# Reading a nanobody interface against an HNH domain-containing protein

The target is an HNH domain-containing protein.

Target sequence: MHKQTKATSISKSVKCAVYERDGYRCIICESSQGQPNAHYIARSQGGLGIEENIVTLCPSCHREYDQSDKRATYKEFIRNYLMKKYPAWDENKLIYRKWRF

Starting nanobody, numbered sequentially along the chain: EVQLVESGGGVVQPGRSLRLSCAASGFTDLFDSMHWVRQAPGKGLEWIGNIRIVDITNYNPSLKSLVTISRDDSTNTLYLQMNSLRAEDTAIYYCARTGIDDVGPTGNLDAIDYWGKGTLVTVSS

All structures and binding outcomes here are computed predictions, not measurements.

## Round 1: F31E and I100W

The binder's F31, in CDR1, lies against target E76, F77 and N80. Its I100, in CDR3, meets target F77, N80, Y81 and K84. Relative to the starting design, would F31E with I100W be expected to raise or lower binding?

Result: Lower it, most likely. The variant cannot be placed reliably on the target. A new charge near target E76 or a bulky ring at position 100 could be responsible.

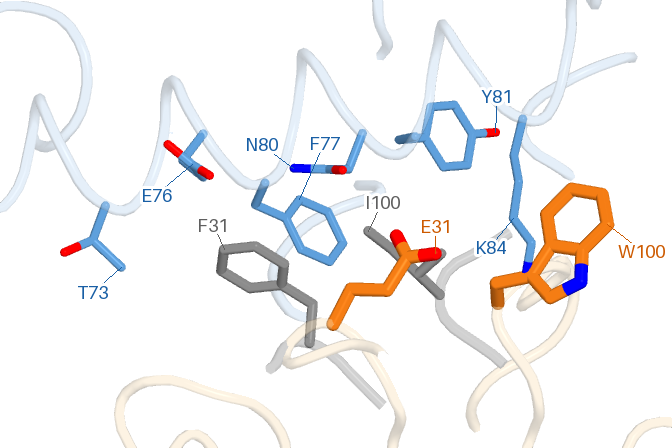
F31E and I100W overlaid on the earlier pose near target E76, F77, N80 and Y81, with old side chains gray, new ones orange and target residues blue. In every panel, a dashed line is a polar contact in that particular model; only those that persist from model to model count as bonds in the text.

## Round 2: I56M

In CDR2, binder I56 touches C29 in a target loop. Would you expect I56M to destabilise the complex?

Result: Yes, the complex is predicted to be less stable. No dependable pose emerges, but the branched isoleucine may fit this loop better than a longer, more flexible methionine.

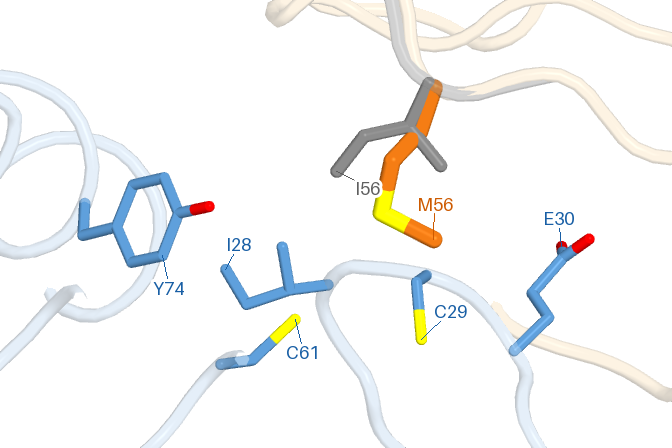
I56M overlaid on the earlier pose near target I28, C29 and E30.

## Round 3: D101L and V103A

In CDR3, binder D101 rests against target K84 and makes a backbone hydrogen bond to K85, while binder V103 touches target I27. Claim: the variant with D101L and V103A binds about as well as the starting design. True or false?

Result: False; it is predicted to bind worse. Its contacts are uncertain, though alanine may be too short to cover target I27.

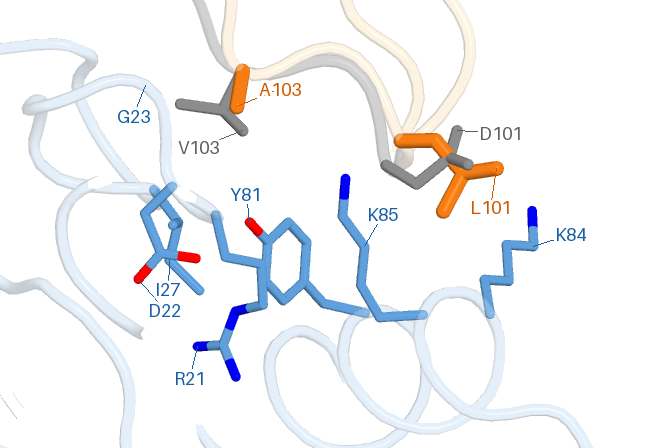
D101L and V103A with target I27, Y81, K84 and K85.

## Round 4: I100G

Binder I100 lies along a target helix, against F77, N80, Y81 and K84. Would the I100G variant bind better or worse than the starting design?

Result: Worse, by prediction. There is no trustworthy pose, but glycine has no side chain to bury and makes a loop more flexible, and either could be costly.

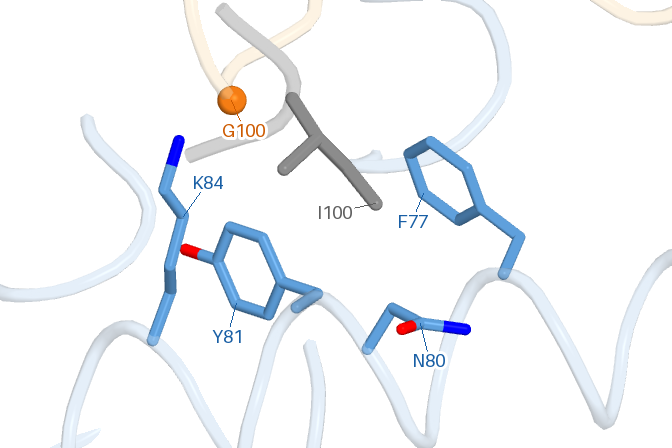
I100G overlaid on the earlier pose beside target F77, N80, Y81 and K84.

## Round 5: R52K, I53W, V103D and G104Y

In CDR2, binder R52 hydrogen-bonds to the backbone of target I27 and I28 and forms a salt bridge with E30, while binder I53 touches target I28, Y74 and F77. In CDR3, V103 meets target I27, and G104 makes a backbone hydrogen bond to target R25. Would R52K, I53W, V103D and G104Y together raise or lower binding?

Result: They are expected to lower it, so the starting design stays. No clear binding geometry is found. Lysine keeps arginine's charge but lacks its spread of hydrogen-bond donors, which is just one possible cause among these replacements.

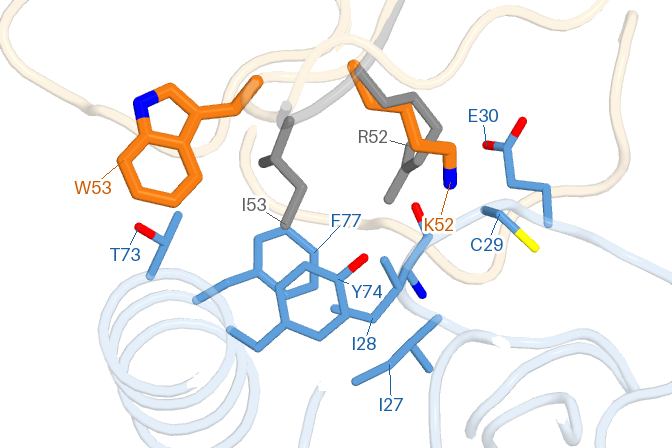
R52K and I53W overlaid on the earlier pose near target I27, I28, E30, Y74 and F77.

## Round 6: D102Q

Binder D102, in CDR3, only grazes target E30. Would you expect D102Q to destabilise the complex?

Result: No, the complex is predicted to be far more stable, and D102Q is carried forward. Q102 also just brushes target E30. Elsewhere, binder R52 now leans on target I28, and binder N58 loses its hydrogen bond to E30.

These small shifts hardly explain so large a gain. One plausible reason is that neutral glutamine removes repulsion between aspartate and the target's acidic E30, since charges act on each other without touching.

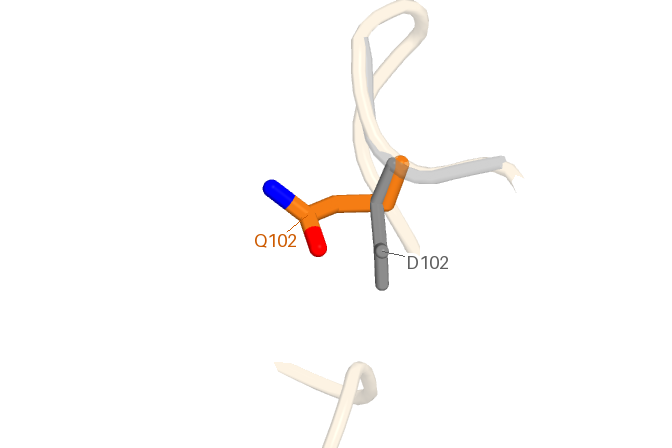
D102Q, with no target residue close enough to be drawn.

## Round 7: N58Y and D101L

Binder N58, in CDR2, hydrogen-bonds to the backbone of target C29, and binder D101 contacts target K84 and K85. Claim: adding N58Y and D101L to the best design so far leaves binding about equal. True or false?

Result: False; predicted binding is far worse, and the variant has no reliable placement. Tyrosine may crowd the target loop. D101L has now appeared in two losing variants, though never alone.

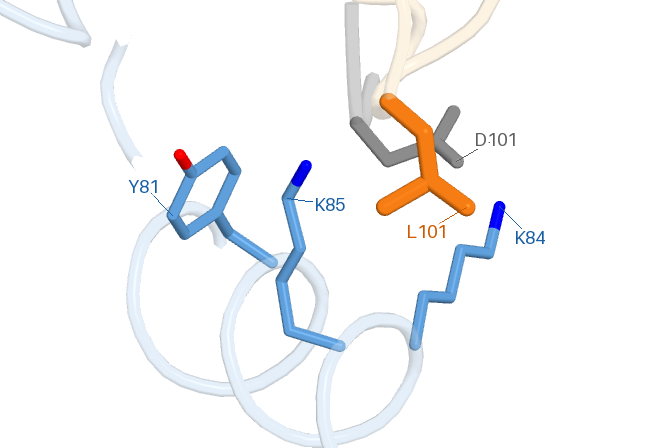
D101L beside target Y81, K84 and K85.

## Round 8: V54T and V103L

Binder V54, in CDR2, now sits against target T73 and Y74, and binder V103 against target I27 and Y81. Would a variant with V54T and V103L bind better or worse than the best design so far?

Result: Far worse, according to the prediction, which leaves the new contacts unresolved. Threonine may bury a hydroxyl where a methyl group fitted, or leucine may be the wrong shape for its site.

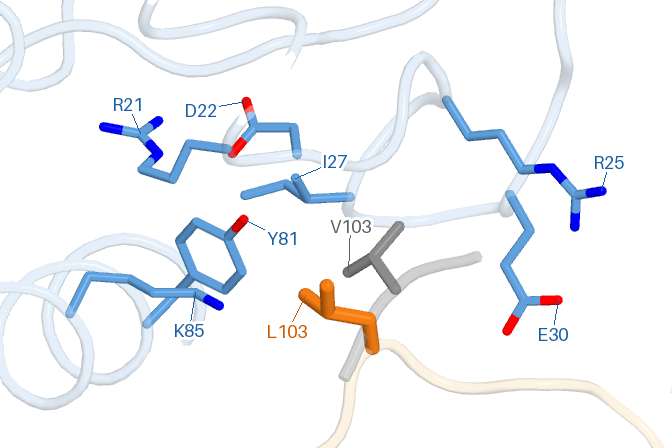
V103L with target D22, R25, I27 and Y81.

## Round 9: R52I, V54M, D101M and P replacing V103 (V103P)

Binder R52 grips the target loop from I27 to E30. Binder V54 meets target T73 and Y74, D101 meets target K84 and K85, and V103 meets target I27 and Y81. Would R52I, V54M, D101M and V103P raise or lower binding relative to the best design so far?

Result: They are predicted to lower it sharply, with no credible pose. Isoleucine cannot supply arginine's hydrogen bonds or salt bridge, which makes R52I a suspect, although its effect is not isolated.

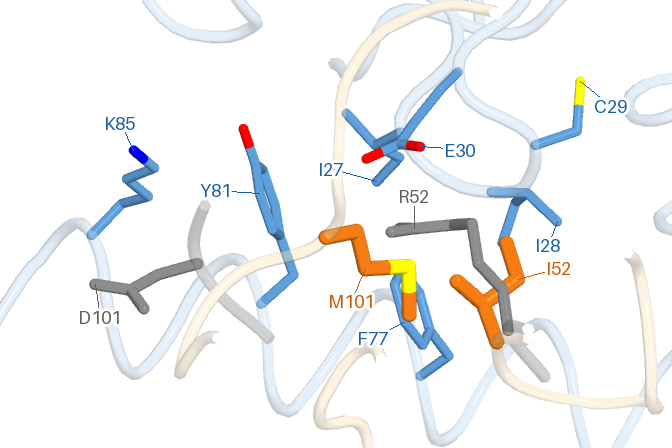
R52I and D101M overlaid on the earlier pose near target I27, I28, E30 and K85.

## Round 10: V54F, D101G, V103P and P105A

Binder V54 again starts against target T73 and Y74, D101 against target K84 and K85, and V103 against target I27 and Y81. Binder P105, in CDR3, scarcely reaches target R25. Would you expect V54F, D101G, V103P and P105A to destabilise the complex?

Result: No, it is predicted to be stabilised, and all four replacements are carried forward. F54 keeps valine's partners and also reaches target I28 and K70. G101 lets go of target K84 but retains the backbone bond to K85, and P103 lies against target D22.

Binder G104, A105 and T106 now make backbone hydrogen bonds to target E30, and the T106 side chain bonds to it too. In exchange, binder N50 loses its bond to E30, and R52 its packing against target I28 and C29. The larger ring at position 54 and a CDR3 reshaped around E30 may both help, but no single replacement can take the credit.

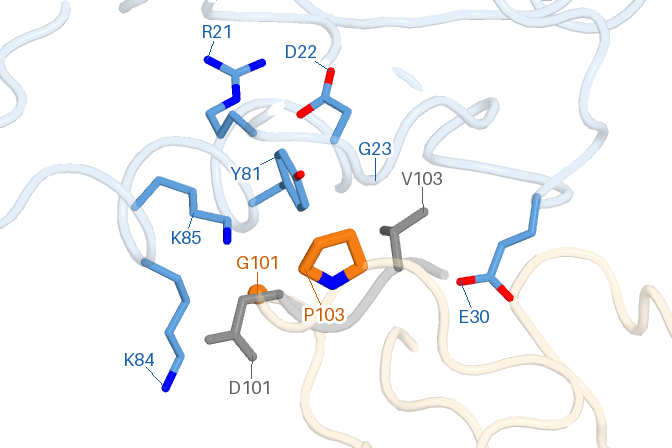
V103P and D101G with target D22, E30, K84 and K85.

## Round 11: I100M and G101V

Binder I100 covers target F77, N80, Y81 and K84, and G101 makes its backbone bond to target K85. Claim: the variant with I100M and G101V and the best design so far bind about equally. True or false?

Result: False; the variant is predicted to bind far worse. M100 loses only target K84, which V101 picks up while keeping the K85 bond. Binder D29 even gains a salt bridge with K84. The contacts do not explain the drop; perhaps valine restricts a loop shape that glycine allows.

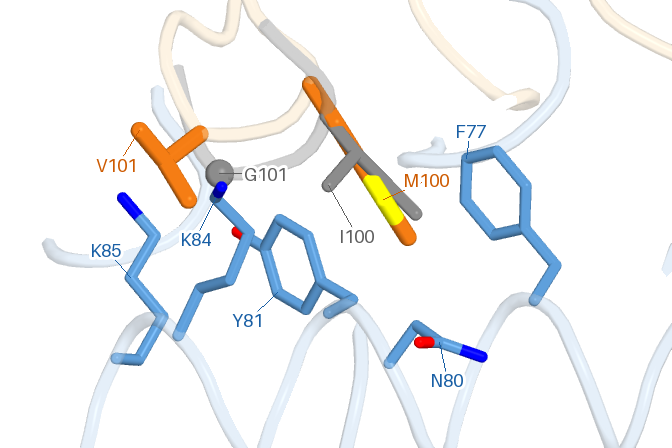
I100M and G101V beside target F77, N80, Y81, K84 and K85.

## Round 12: F31W

Binder F31 rests on the target helix at E76, F77 and N80. Would the F31W variant bind better or worse than the best design so far?

Result: Neither; predicted binding is about the same, and F31 stays. Tryptophan keeps those contacts and adds target T73. The site seems to have room for a larger hydrophobic ring without rewarding it.

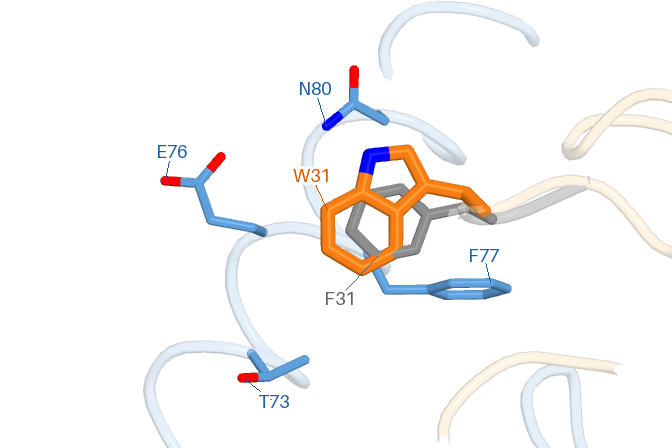
F31W beside target T73, E76, F77 and N80.

## Round 13: I100V and P103Y

Binder I100 touches target F77, N80, Y81 and K84, and P103 touches target D22. Relative to the best design so far, would I100V with P103Y raise or lower binding?

Result: The pair is expected to lower it greatly. V100 no longer reaches target N80 or Y81, although Y103 contacts target D22 and G23, and binder I53 gains target T73. The shorter valine probably leaves the helix poorly covered, and losing proline may also loosen CDR3.

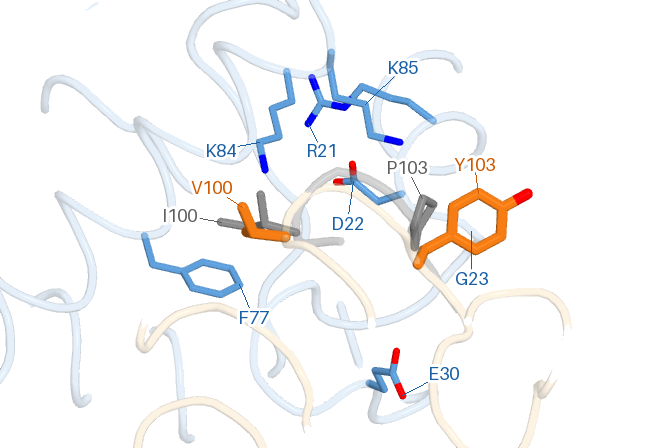
I100V and P103Y with target D22, G23, F77 and K84.

## Round 14: G101D and P103I

Binder G101 has only its backbone bond to target K85, and P103 lies against target D22. Would you expect G101D with P103I to destabilise the complex?

Result: Yes, the modelled complex is less stable. D101 regains target K84 and I103 meets target I27 and Y81, much like the arrangement before round 10. Meanwhile, binder T106 loses its backbone bond to target E30, and F31 loses target N80. This suggests that glycine and proline, as a pair, matter more for loop shape than for their own contacts.

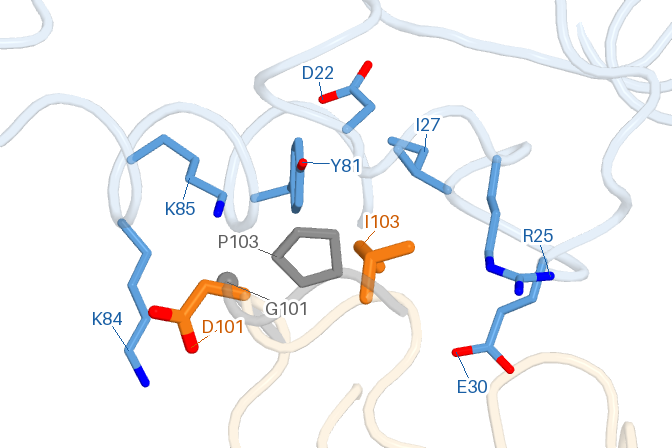
G101D and P103I with target D22, I27, Y81, K84 and K85.

## Round 15: F31H

The ring of binder F31 lies against target E76, F77 and N80. Claim: the F31H variant binds about as well as the best design so far. True or false?

Result: False; its computed binding is far worse. H31 still touches target E76 and F77 and now hydrogen-bonds to N80, while binder I53 gains target T73. Since tryptophan is tolerated, the site appears to need a large, mostly nonpolar ring. Histidine's hydrogen bond may not repay the cost of removing its polar ring from water.

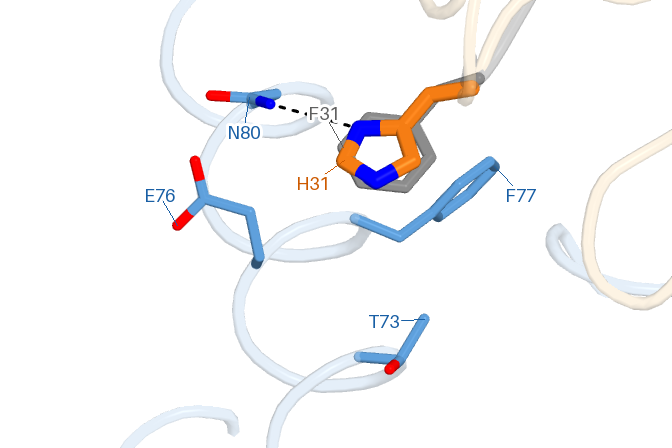
F31H beside target T73, E76, F77 and N80.

## Round 16: F54L and N58Q

Binder F54 spans target I28, K70, T73 and Y74, whereas binder N58 now has no lasting contact. Would a variant with F54L and N58Q bind better or worse than the best design so far?

Result: Far worse, as modelled. L54 keeps only target T73 and Y74, the partners valine had, and Q58 merely skims target C29. Losing the ring's reach is the likelier cause, though N58Q may contribute.

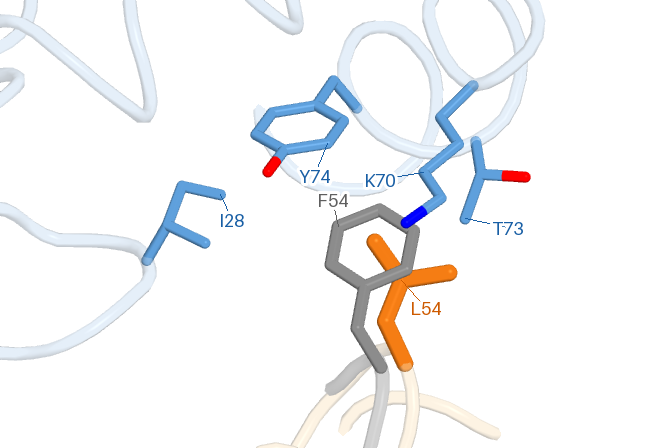
F54L with target I28, K70, T73 and Y74.

## Round 17: D29I and G104E

Binder D29, in CDR1, has no consistent target contact, and G104, in CDR3, makes a backbone hydrogen bond to target E30. Would D29I with G104E raise or lower binding relative to the best design so far?

Result: The pair is predicted to raise it, and both replacements are kept. E104 trades the E30 bond for a salt bridge with target R25, while I29 remains without a steady partner. Binder I53 gains contact with target I28 and T73, I56 gains target I28, and I100 loses target K84. The new charge pair is the most direct explanation, but an indirect effect of D29I is possible.

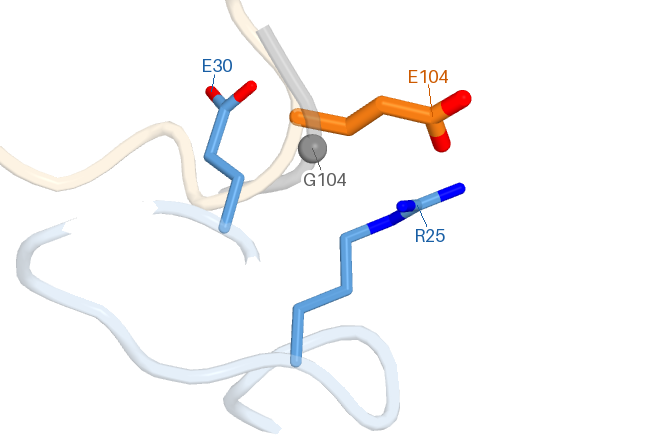
G104E with target R25 and E30.

## What this target wants from a binder

The best design overall comes from round 17 and carries D29I, V54F, D101G, D102Q, V103P, G104E and P105A. It is predicted to bind far better than the start, with moderate confidence in its modelled interface.

Final sequence: EVQLVESGGGVVQPGRSLRLSCAASGFTILFDSMHWVRQAPGKGLEWIGNIRIFDITNYNPSLKSLVTISRDDSTNTLYLQMNSLRAEDTAIYYCARTGIGQPEATGNLDAIDYWGKGTLVTVSS

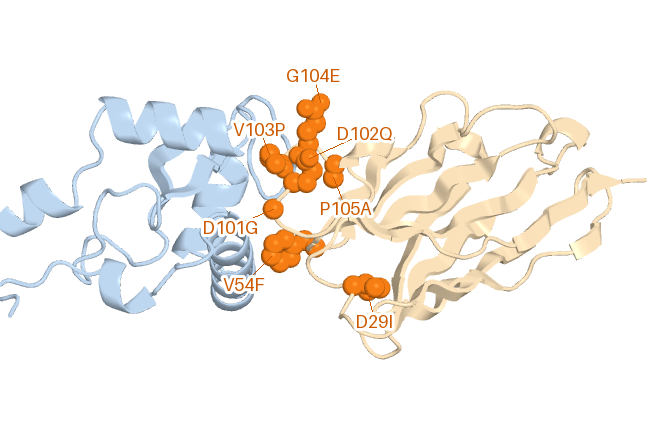
The whole final complex, with the target pale blue, the binder pale orange and side chains that differ from the start as orange spheres.

On the target's helical surface, the predictions favour hydrophobic side chains of the right size. Binder position 31 takes phenylalanine or tryptophan against target E76, F77 and N80, and histidine is best avoided. Position 100 suits isoleucine against target F77, N80 and Y81: glycine fares worse alone, as do valine, methionine and tryptophan alongside other replacements. Binder I53 and F54 link this surface to target I28, and position 56 prefers isoleucine to methionine beside target C29.

Along the target's loop, they favour matched polar groups. Binder R52 bonds to the backbone of target I27 and I28 and pairs with E30, and both variants that replace it, among other changes, lose ground. Binder A105 and T106 also hydrogen-bond to target E30. Charge seems to depend on location: glutamate at binder position 104 complements target R25, while position 102, near target E30, does far better with glutamine than aspartate.

Within CDR3, the predictions favour keeping G101 and P103, probably for the loop shape they allow. Larger side chains there can add contacts, yet every variant that replaces either residue is predicted to bind worse.